# Reshaping a minibinder against a phage terminase small subunit

The surface covered by this minibinder was mostly helical, with a nonpolar patch beside a stretch of charged and polar side chains. It belonged to a P27 family phage terminase small subunit from a Pirellulaceae bacterium. All structures and binding outcomes here were computed, not measured.

Target sequence: MKHPPPQHLDEQSRAKWSELLPILERRGDVDGGTMDALSCYCSAWSRWTAAEAKVSELGTVVKSPAGFPVANPYVSIAAAAQRQMRQWALELRLTPKSRGRKAESGEESAVSRILRVMDQQEATA

Starting binder: MSERARRIIRALREIVAEEPYDDLSEANRLFEATLERLSPEDADALEEAYMEMVDEYFERAARRR

The predicted pose of the binder on its target:
Amino acid sequence: MKHPPPQHLDEQSRAKWSELLPILERRGDVDGGTMDALSCYCSAWSRWTAAEAKVSELGTVVKSPAGFPVANPYVSIAAAAQRQMRQWALELRLTPKSRGRKAESGEESAVSRILRVMDQQEATA
Amino acid sequence: MSERARRIIRALREIVAEEPYDDLSEANRLFEATLERLSPEDADALEEAYMEMVDEYFERAARRR
């Protein structure tokens, strides 16, 4: 079952939605709450990306029209979006890629998958 | 979006429209302070609106040159 991205998402956010939604669908994690969380994540990700591009282009300090150095407001936007993105990623369980488990996850995951399938077959038999 | 979020966005827009670029420090402080008091949906709306305001501000500044 497909869930189209909300209309308020821009093109970049919708691309991210299309990338992540299948992961949630395979896990059976699709309901109104998780779809709202995914929408927020995709929005935050797109904002973070755009704001970071502005910071890279302009620097963390910019000149006012009068020529004085002032803080770049895109820095605050990027930080806020990053915090939201991290919060939603945790709620959607998109951060299981800890550094300590990345090297083992593929091999250990395969074994765990086999054992789980065997257990499920025995339960139904 | 809540009525509270709409009022905050309107207030921020008025501040940004009245002030030169270096005066955005006060708008930015208000932006950060209000985010923690909003629901996630309202915070998302506020962040999007504020980025549009900042984008417009820089575009206007570029045209004045």
């Amino acid at each position: 079952m497909k869930h189209p991205p909300p209309q308020h998402l821009d093109e970049q956010s919708r691309a991210k939605w299309s990338e992540l939604l299948p992961i949630l669908e395979r896990r059976g994690d699709v309901d109104g709450g998780t779809m709202d969380a995914l929408s927020c994540y995709c929005s935050a990700w797109s904002r973070w990306t755009a704001a970071e591009a502005k910071v890279s282009e302009l620097g963390t300090v910019v000149k006012s029209p009068a020529g004085f150095p002032v803080a770049n407001p895109y820095v605050s936007i990027a930080a806020a979006a990053q915090r939201q993105m991290r919060q939603w990623a945790l709620e959607l369980r998109l951060t299981p890629k800890s550094r300590g488990r990345k090297a083992e996850s593929g091999e250990e995951s395969a074994v765990s998958r086999i054992l789980r399938v065997m257990d499920q077959q025995e339960a139904t038999a | 979006m809540s009525e509270r979020a709409r009022r905050i966005i309107r207030a921020l827009r008025e501040i940004v429209a009245e002030e030169p670029y270096d005066d955005l420090s006060e708008a930015n402080r208000l932006f950060e302070a209000t985010l923690e008091r909003l629901s996630p949906e309202d915070a998302d709306a506020l962040e999007e609106a504020y980025m549009e305001m900042v984008d417009e501000y820089f575009e206007r500044a570029a045209r004045r040159r």

The binder's third helix ran from target Trp88, past Gln84 and Arg47, to Ile77, Tyr74 and Pro73. Its second helix met target Ser76, Ile77 and Ala80. Each candidate was built on the best design so far and compared with it. Below, residues belong to the binder unless marked as the target's.

## Phenylalanine 31 to proline, alanine 43 to arginine

This pair was predicted to diminish binding sharply, and no reliable complex emerged. Phe31, in the second helix, had rested on target Ile77 and Ala80, while Ala43 grazed target Gln84. Proline disrupts helices and arginine needs room, so either could have been responsible.

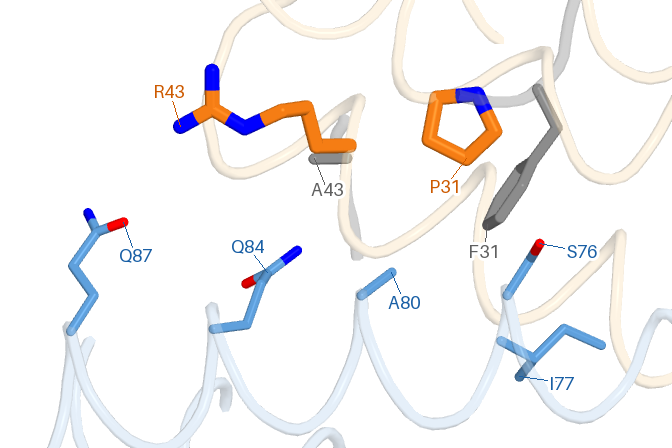
Phenylalanine 31 to proline and alanine 43 to arginine, overlaid on the earlier pose near target Ile77, Ala80 and Gln84, with old side chains gray, new ones orange and target residues blue. In every panel, a dashed line is a polar contact in that particular model; a bond that most other predictions lack is treated as absent in the text.

## Glutamate 48 to glutamine

This change was predicted to boost binding and was carried forward. Glu48, in the third helix, had only brushed target His8 and Arg47, whereas glutamine packed against Arg47. With Asp44 and Glu47 already pairing with that arginine, a neutral amide may have fitted better than another negative charge.

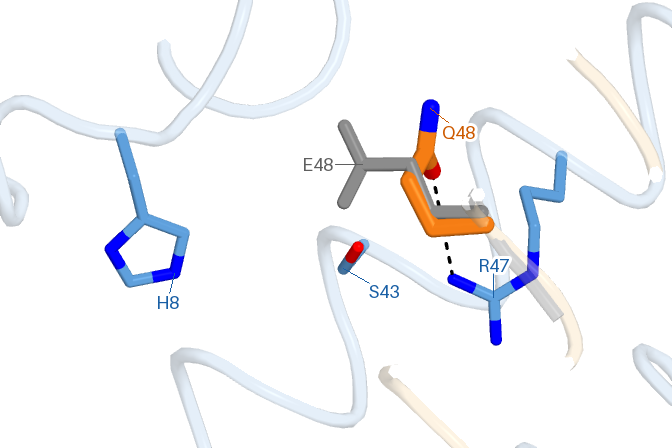
Glutamate 48 to glutamine, with target His8, Ser43 and Arg47.

## Tyrosine 21 to asparagine, tyrosine 50 to phenylalanine

Together these were predicted to be harmful. Loop position 21 remained only loosely in touch with the target. Phe50 kept the tyrosine's contact with target Ile77 and added Pro73, so the contacts did not explain the decline.

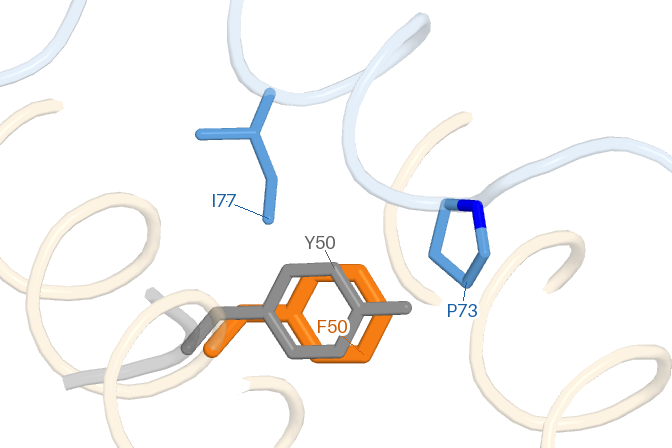
Tyrosine 50 to phenylalanine, with target Pro73 and Ile77.

## Glutamate 47 to glutamine, aspartate 55 to leucine, phenylalanine 58 to leucine

Binding was predicted to diminish greatly, and the binder shifted. Gln47 replaced a salt bridge to target Arg47 with a hydrogen bond and lost target Gln84. Leu55 could bond to target Tyr74 only through backbone, and Leu58 lost target Pro73. Several third-helix anchors had changed at once.

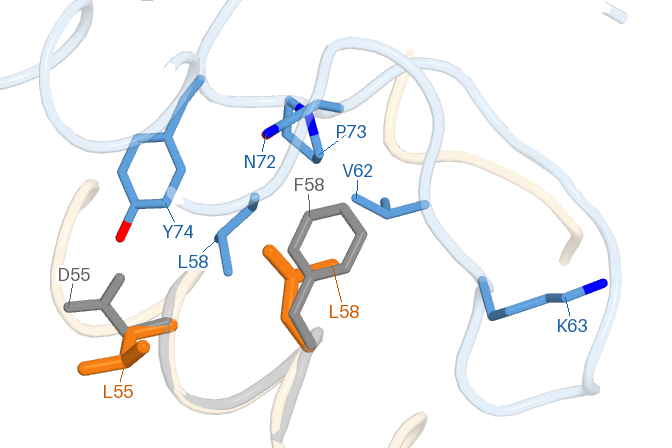
Phenylalanine 58 and aspartate 55 to leucine near target Val62, Pro73 and Tyr74, with the old binder overlaid on the new pose.

## Glutamate 47 to aspartate, valine 54 to phenylalanine

This candidate was predicted to be very harmful and had no dependable pose. Aspartate may have been too short to span target Arg47 and Gln84. Val54 had nestled among target Pro73, Tyr74 and Ile77, where a ring might not fit.

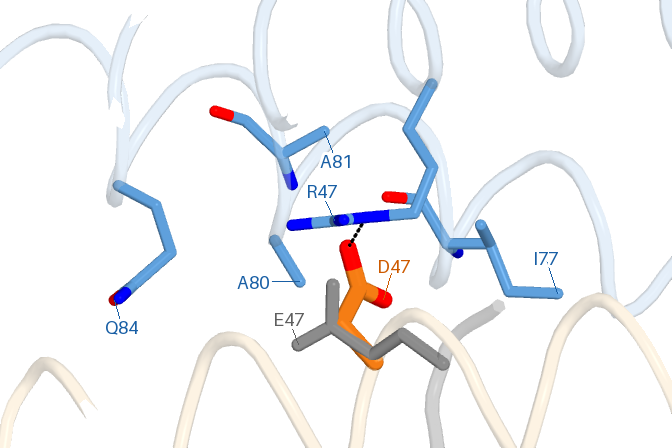
Glutamate 47 to aspartate, with target Arg47, Ala80 and Gln84.

## Aspartate 23 to phenylalanine, leucine 24 to lysine

These loop changes were predicted to diminish binding severely. Position 23 left target Ser64 and Val70 for Pro73, and Lys24 scarcely reached the target. Asn28 and Phe31 also lost contacts, suggesting that the disturbance spread into the second helix.

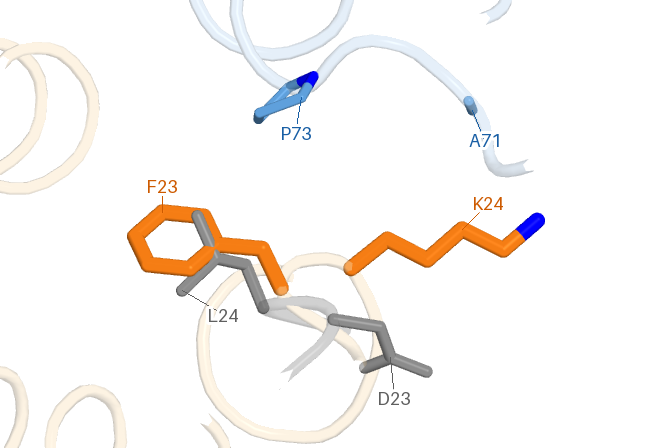
Aspartate 23 to phenylalanine and leucine 24 to lysine near target Ala71 and Pro73, with the old binder overlaid on the new pose.

## Glutamate 36 to aspartate

Shortening this side chain was predicted to be harmless, though no improvement, and Glu36 stayed. Neither acid made lasting contact with the target from this second-helix position.

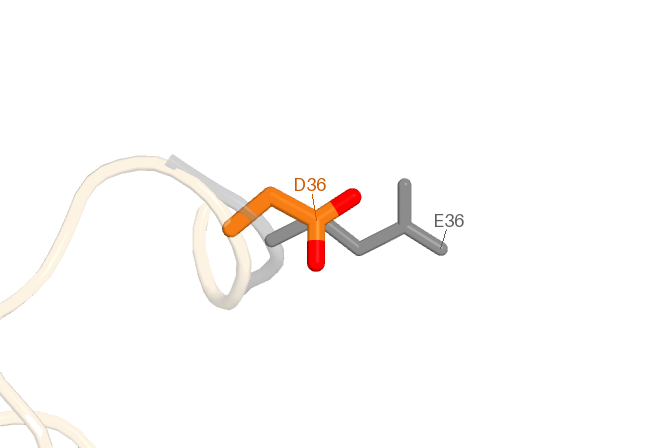
Glutamate 36 to aspartate, with no target residue near enough to draw.

## Aspartate 55 to phenylalanine, phenylalanine 58 to glutamine

The pair was predicted to be highly harmful, leaving the binder's placement uncertain. Asp55 had hydrogen-bonded to target Tyr74, while Phe58 covered target Leu58, Pro73 and Tyr74. Putting a ring at the polar position and an amide at the nonpolar one probably mismatched this patch.

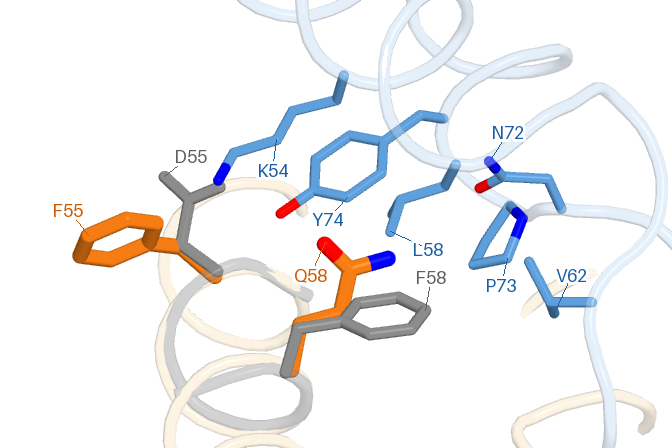
Phenylalanine 58 to glutamine and aspartate 55 to phenylalanine, overlaid on the earlier pose near target Leu58, Pro73 and Tyr74.

## Leucine 24 to alanine, phenylalanine 31 to leucine

Trimming both was predicted to diminish binding steeply, with no credible complex. Leu24 had only skimmed target Pro73, but Phe31 had covered target Ser76, Ile77 and Ala80. Smaller side chains may have left gaps there or within the binder.

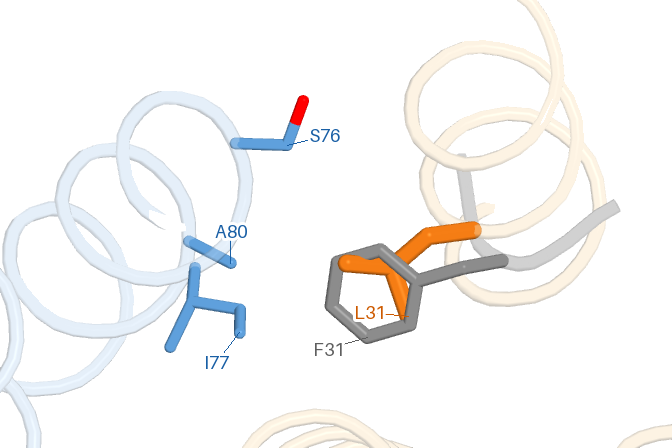
Phenylalanine 31 to leucine, overlaid on the earlier pose near target Ser76, Ile77 and Ala80.

## Glutamate 32 to threonine, glutamine 48 to tyrosine

These changes were predicted to be strongly harmful. Thr32 lost the hydrogen bond to target Ser76, probably for lack of reach, and Tyr48 hardly met target Arg47. Asp23 also let go of the target.

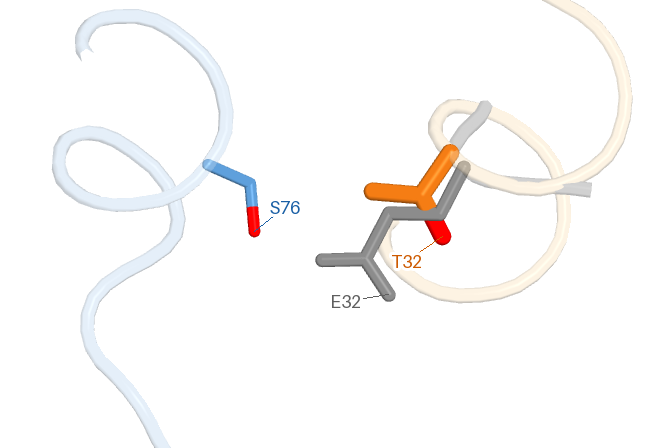
Glutamate 32 to threonine, with target Ser76.

## Leucine 24 to glutamine, serine 25 to isoleucine

Binding was predicted to diminish markedly. Gln24 lost the leucine's faint touch on target Pro73, and Ile25, like serine, only grazed target Val70. The binder shifted and Asp23 lost its contacts, perhaps because the junction between loop and helix was unsettled.

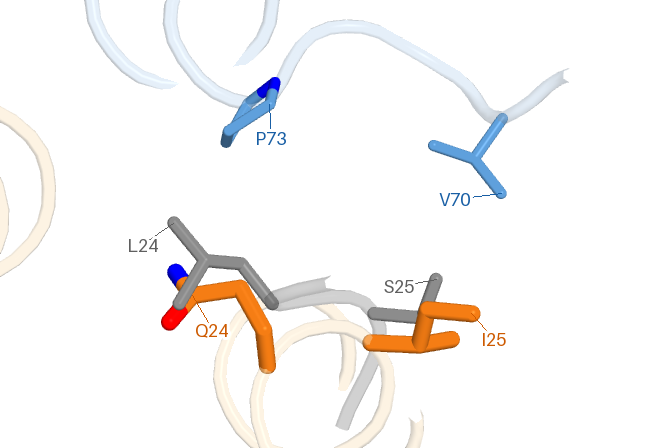
Leucine 24 to glutamine and serine 25 to isoleucine, with target Val70 and Pro73.

## Aspartate 23 to histidine, phenylalanine 31 to methionine

This combination was predicted to be very harmful, and its pose was unreliable. Flexible methionine may have replaced the flat ring poorly against target Ile77 and Ala80. Histidine could equally have upset the loop beside target Ser64 and Val70.

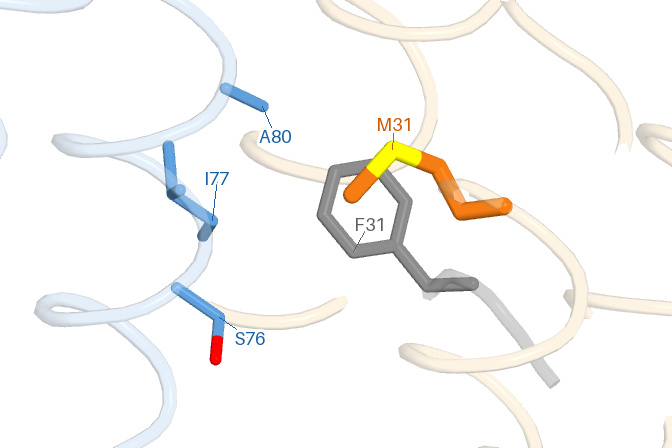
Phenylalanine 31 to methionine, with target Ser76, Ile77 and Ala80.

## Tyrosine 21 to tryptophan, aspartate 22 to asparagine, phenylalanine 31 to tyrosine

The three were predicted to diminish binding drastically, yielding no trustworthy complex. Tyr21 and Asp22 had lain lightly against target Pro65. Tyrosine added a hydroxyl at the largely nonpolar contact made by Phe31, a plausible but unisolated cause.

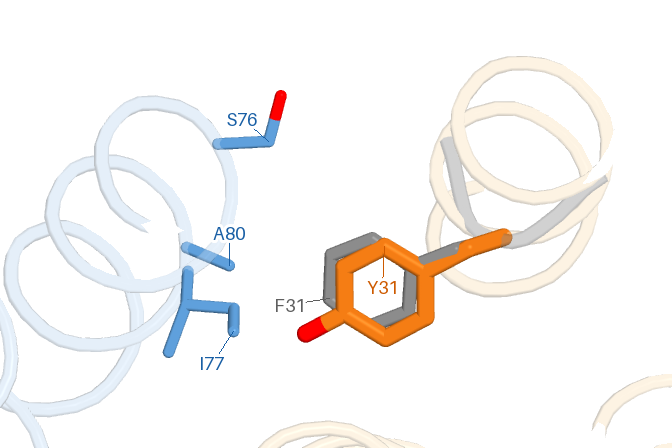
Phenylalanine 31 to tyrosine, overlaid on the earlier pose near target Ser76, Ile77 and Ala80.

## Glutamate 47 to threonine, methionine 51 to leucine, alanine 61 to glutamine

This candidate was predicted to be helpful and became the best design so far. Thr47 gave up the salt bridge but still packed against target Arg47 and hydrogen-bonded to Gln84. Leu51 retained target Arg47, Tyr74 and Ile77, while Gln61 just reached target Pro65.

Asp23 lost its contacts, but Ala43 gained a backbone hydrogen bond to target Gln84, and Asp44 bonded to target Trp88. More compact side chains may have let the third helix settle better, though no single change could be credited.

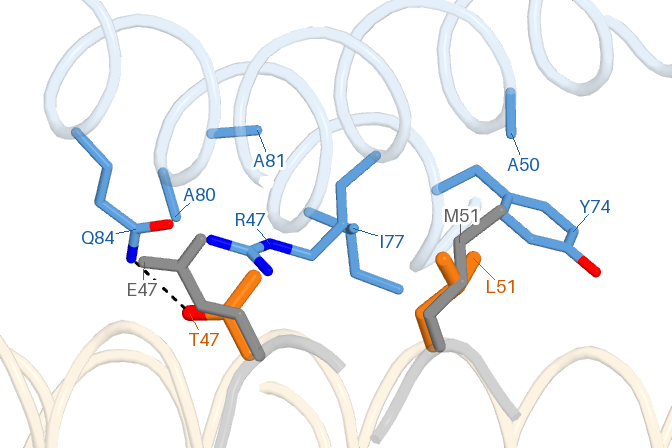
Methionine 51 to leucine and glutamate 47 to threonine, with target Arg47, Tyr74, Ile77 and Gln84.

## Leucine 35 to valine, glutamate 41 to arginine

The pair was predicted to boost binding, and both changes were kept. Val35 eased away from target Ala80. Early in the third helix, Arg41 packed against target Trp88, which glutamate had only brushed; arginine's flat, positive tip suits aromatic rings. Previously idle Glu36 also formed a salt bridge with target Arg83, and Asp23 regained target Ser64.

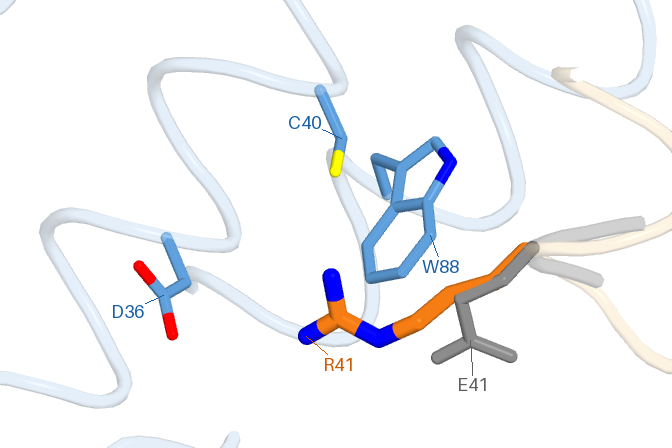
Glutamate 41 to arginine, with target Asp36, Cys40 and Trp88.

## Tyrosine 21 to leucine, arginine 41 to tryptophan, alanine 43 to phenylalanine

These were predicted to be severely harmful. Leu21 gained packing around target Pro65, and Phe43 against target Ala80 and Gln84. However, Trp41 lost target Trp88, the binder shifted, and the hydrogen bonds from positions 43 and 47 to target Gln84 disappeared. Added bulk may have displaced the helix.

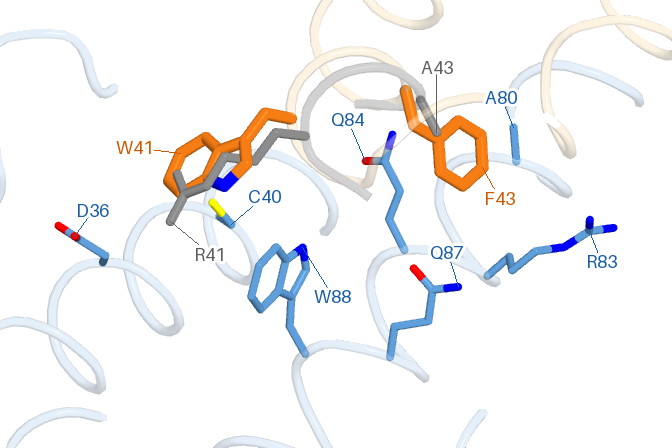
Alanine 43 to phenylalanine and arginine 41 to tryptophan, with target Ala80, Gln84 and Trp88.

## Arginine 37 to methionine, aspartate 44 to methionine, threonine 47 to glutamine

This set was predicted to diminish binding. Position 37 stayed clear of the target. Met44 packed broadly but gave up the salt bridge to target Arg47 and the hydrogen bond to Trp88. Gln47 bonded to target Arg47 and the Ala81 backbone instead of Gln84. The new contacts apparently did not repay those losses.

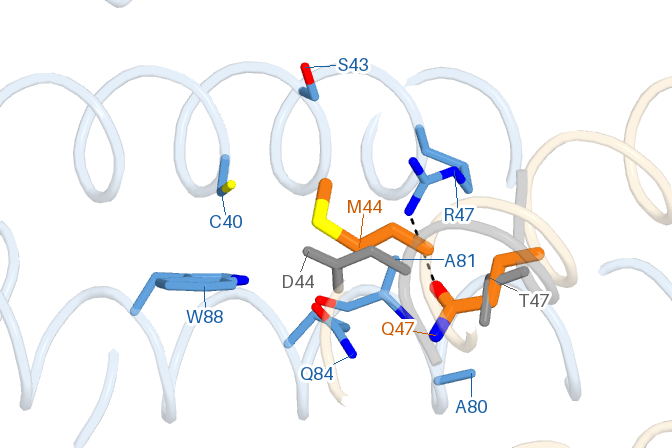
Aspartate 44 to methionine and threonine 47 to glutamine, with target Arg47, Gln84 and Trp88.

## Threonine 47 to isoleucine, tyrosine 50 to phenylalanine, phenylalanine 58 to leucine

The combination was predicted to leave binding about the same and was not adopted. Ile47 traded its hydrogen bond for wider packing across target Arg47, Ala80, Ala81 and Gln84. Phe50 picked up target Pro73 as Leu58 lost it, so gains and losses may have balanced.

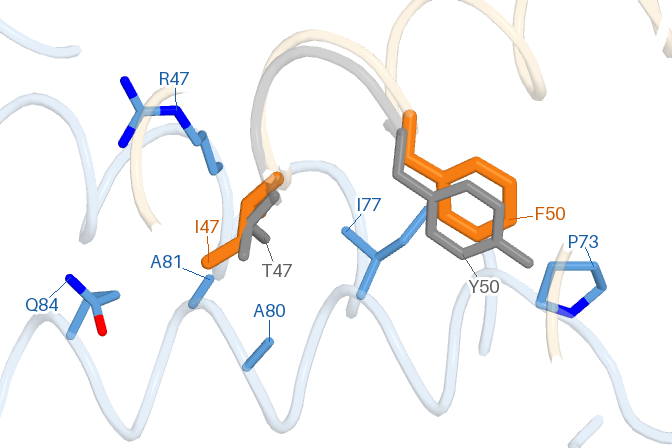
Threonine 47 to isoleucine and tyrosine 50 to phenylalanine, with target Pro73, Ile77, Ala80 and Gln84.

## What this target wants

The best design overall carried Val35, Arg41, Thr47, Gln48, Leu51 and Gln61. It was predicted to bind far better than the start, with a confidently modelled interface.

Final binder: MSERARRIIRALREIVAEEPYDDLSEANRLFEATVERLSPRDADALTQAYLEMVDEYFERQARRR

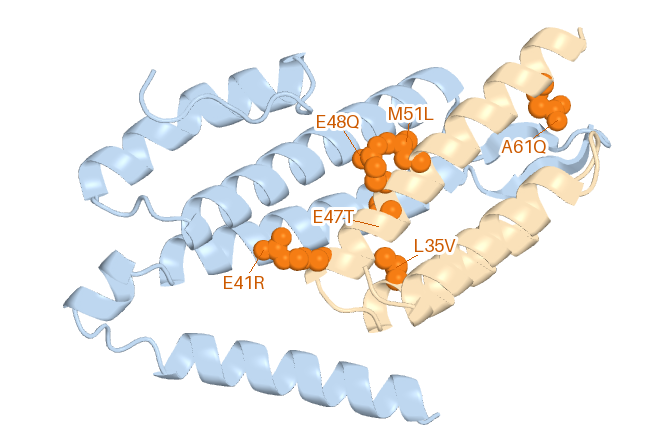
The final complex, with the target pale blue, the binder pale orange and changed side chains as orange spheres.

The predictions favored nonpolar cover over target Pro73, Tyr74, Ile77 and Ala80, supplied by Phe31, Tyr50, Leu51, Val54 and Phe58. Around it, they favored Asp55 bonding to target Tyr74, and Asn28 and Glu32 bonding to target Ser76.

Target Arg47 was best served by acidic Asp44, neutral Gln48 and a branched residue at 47, where threonine also bonded to target Gln84. Arg41 against target Trp88 and Glu36 against target Arg83 completed the interface. Only Gln48's benefit was shown in isolation.

The predictions disfavored candidates that replaced Phe31, altered loop positions 21 to 24, added bulk at 43 or 54, or removed the acids at 32, 44 or 55. Those changes always came with others, so each remained a caution rather than an established cause.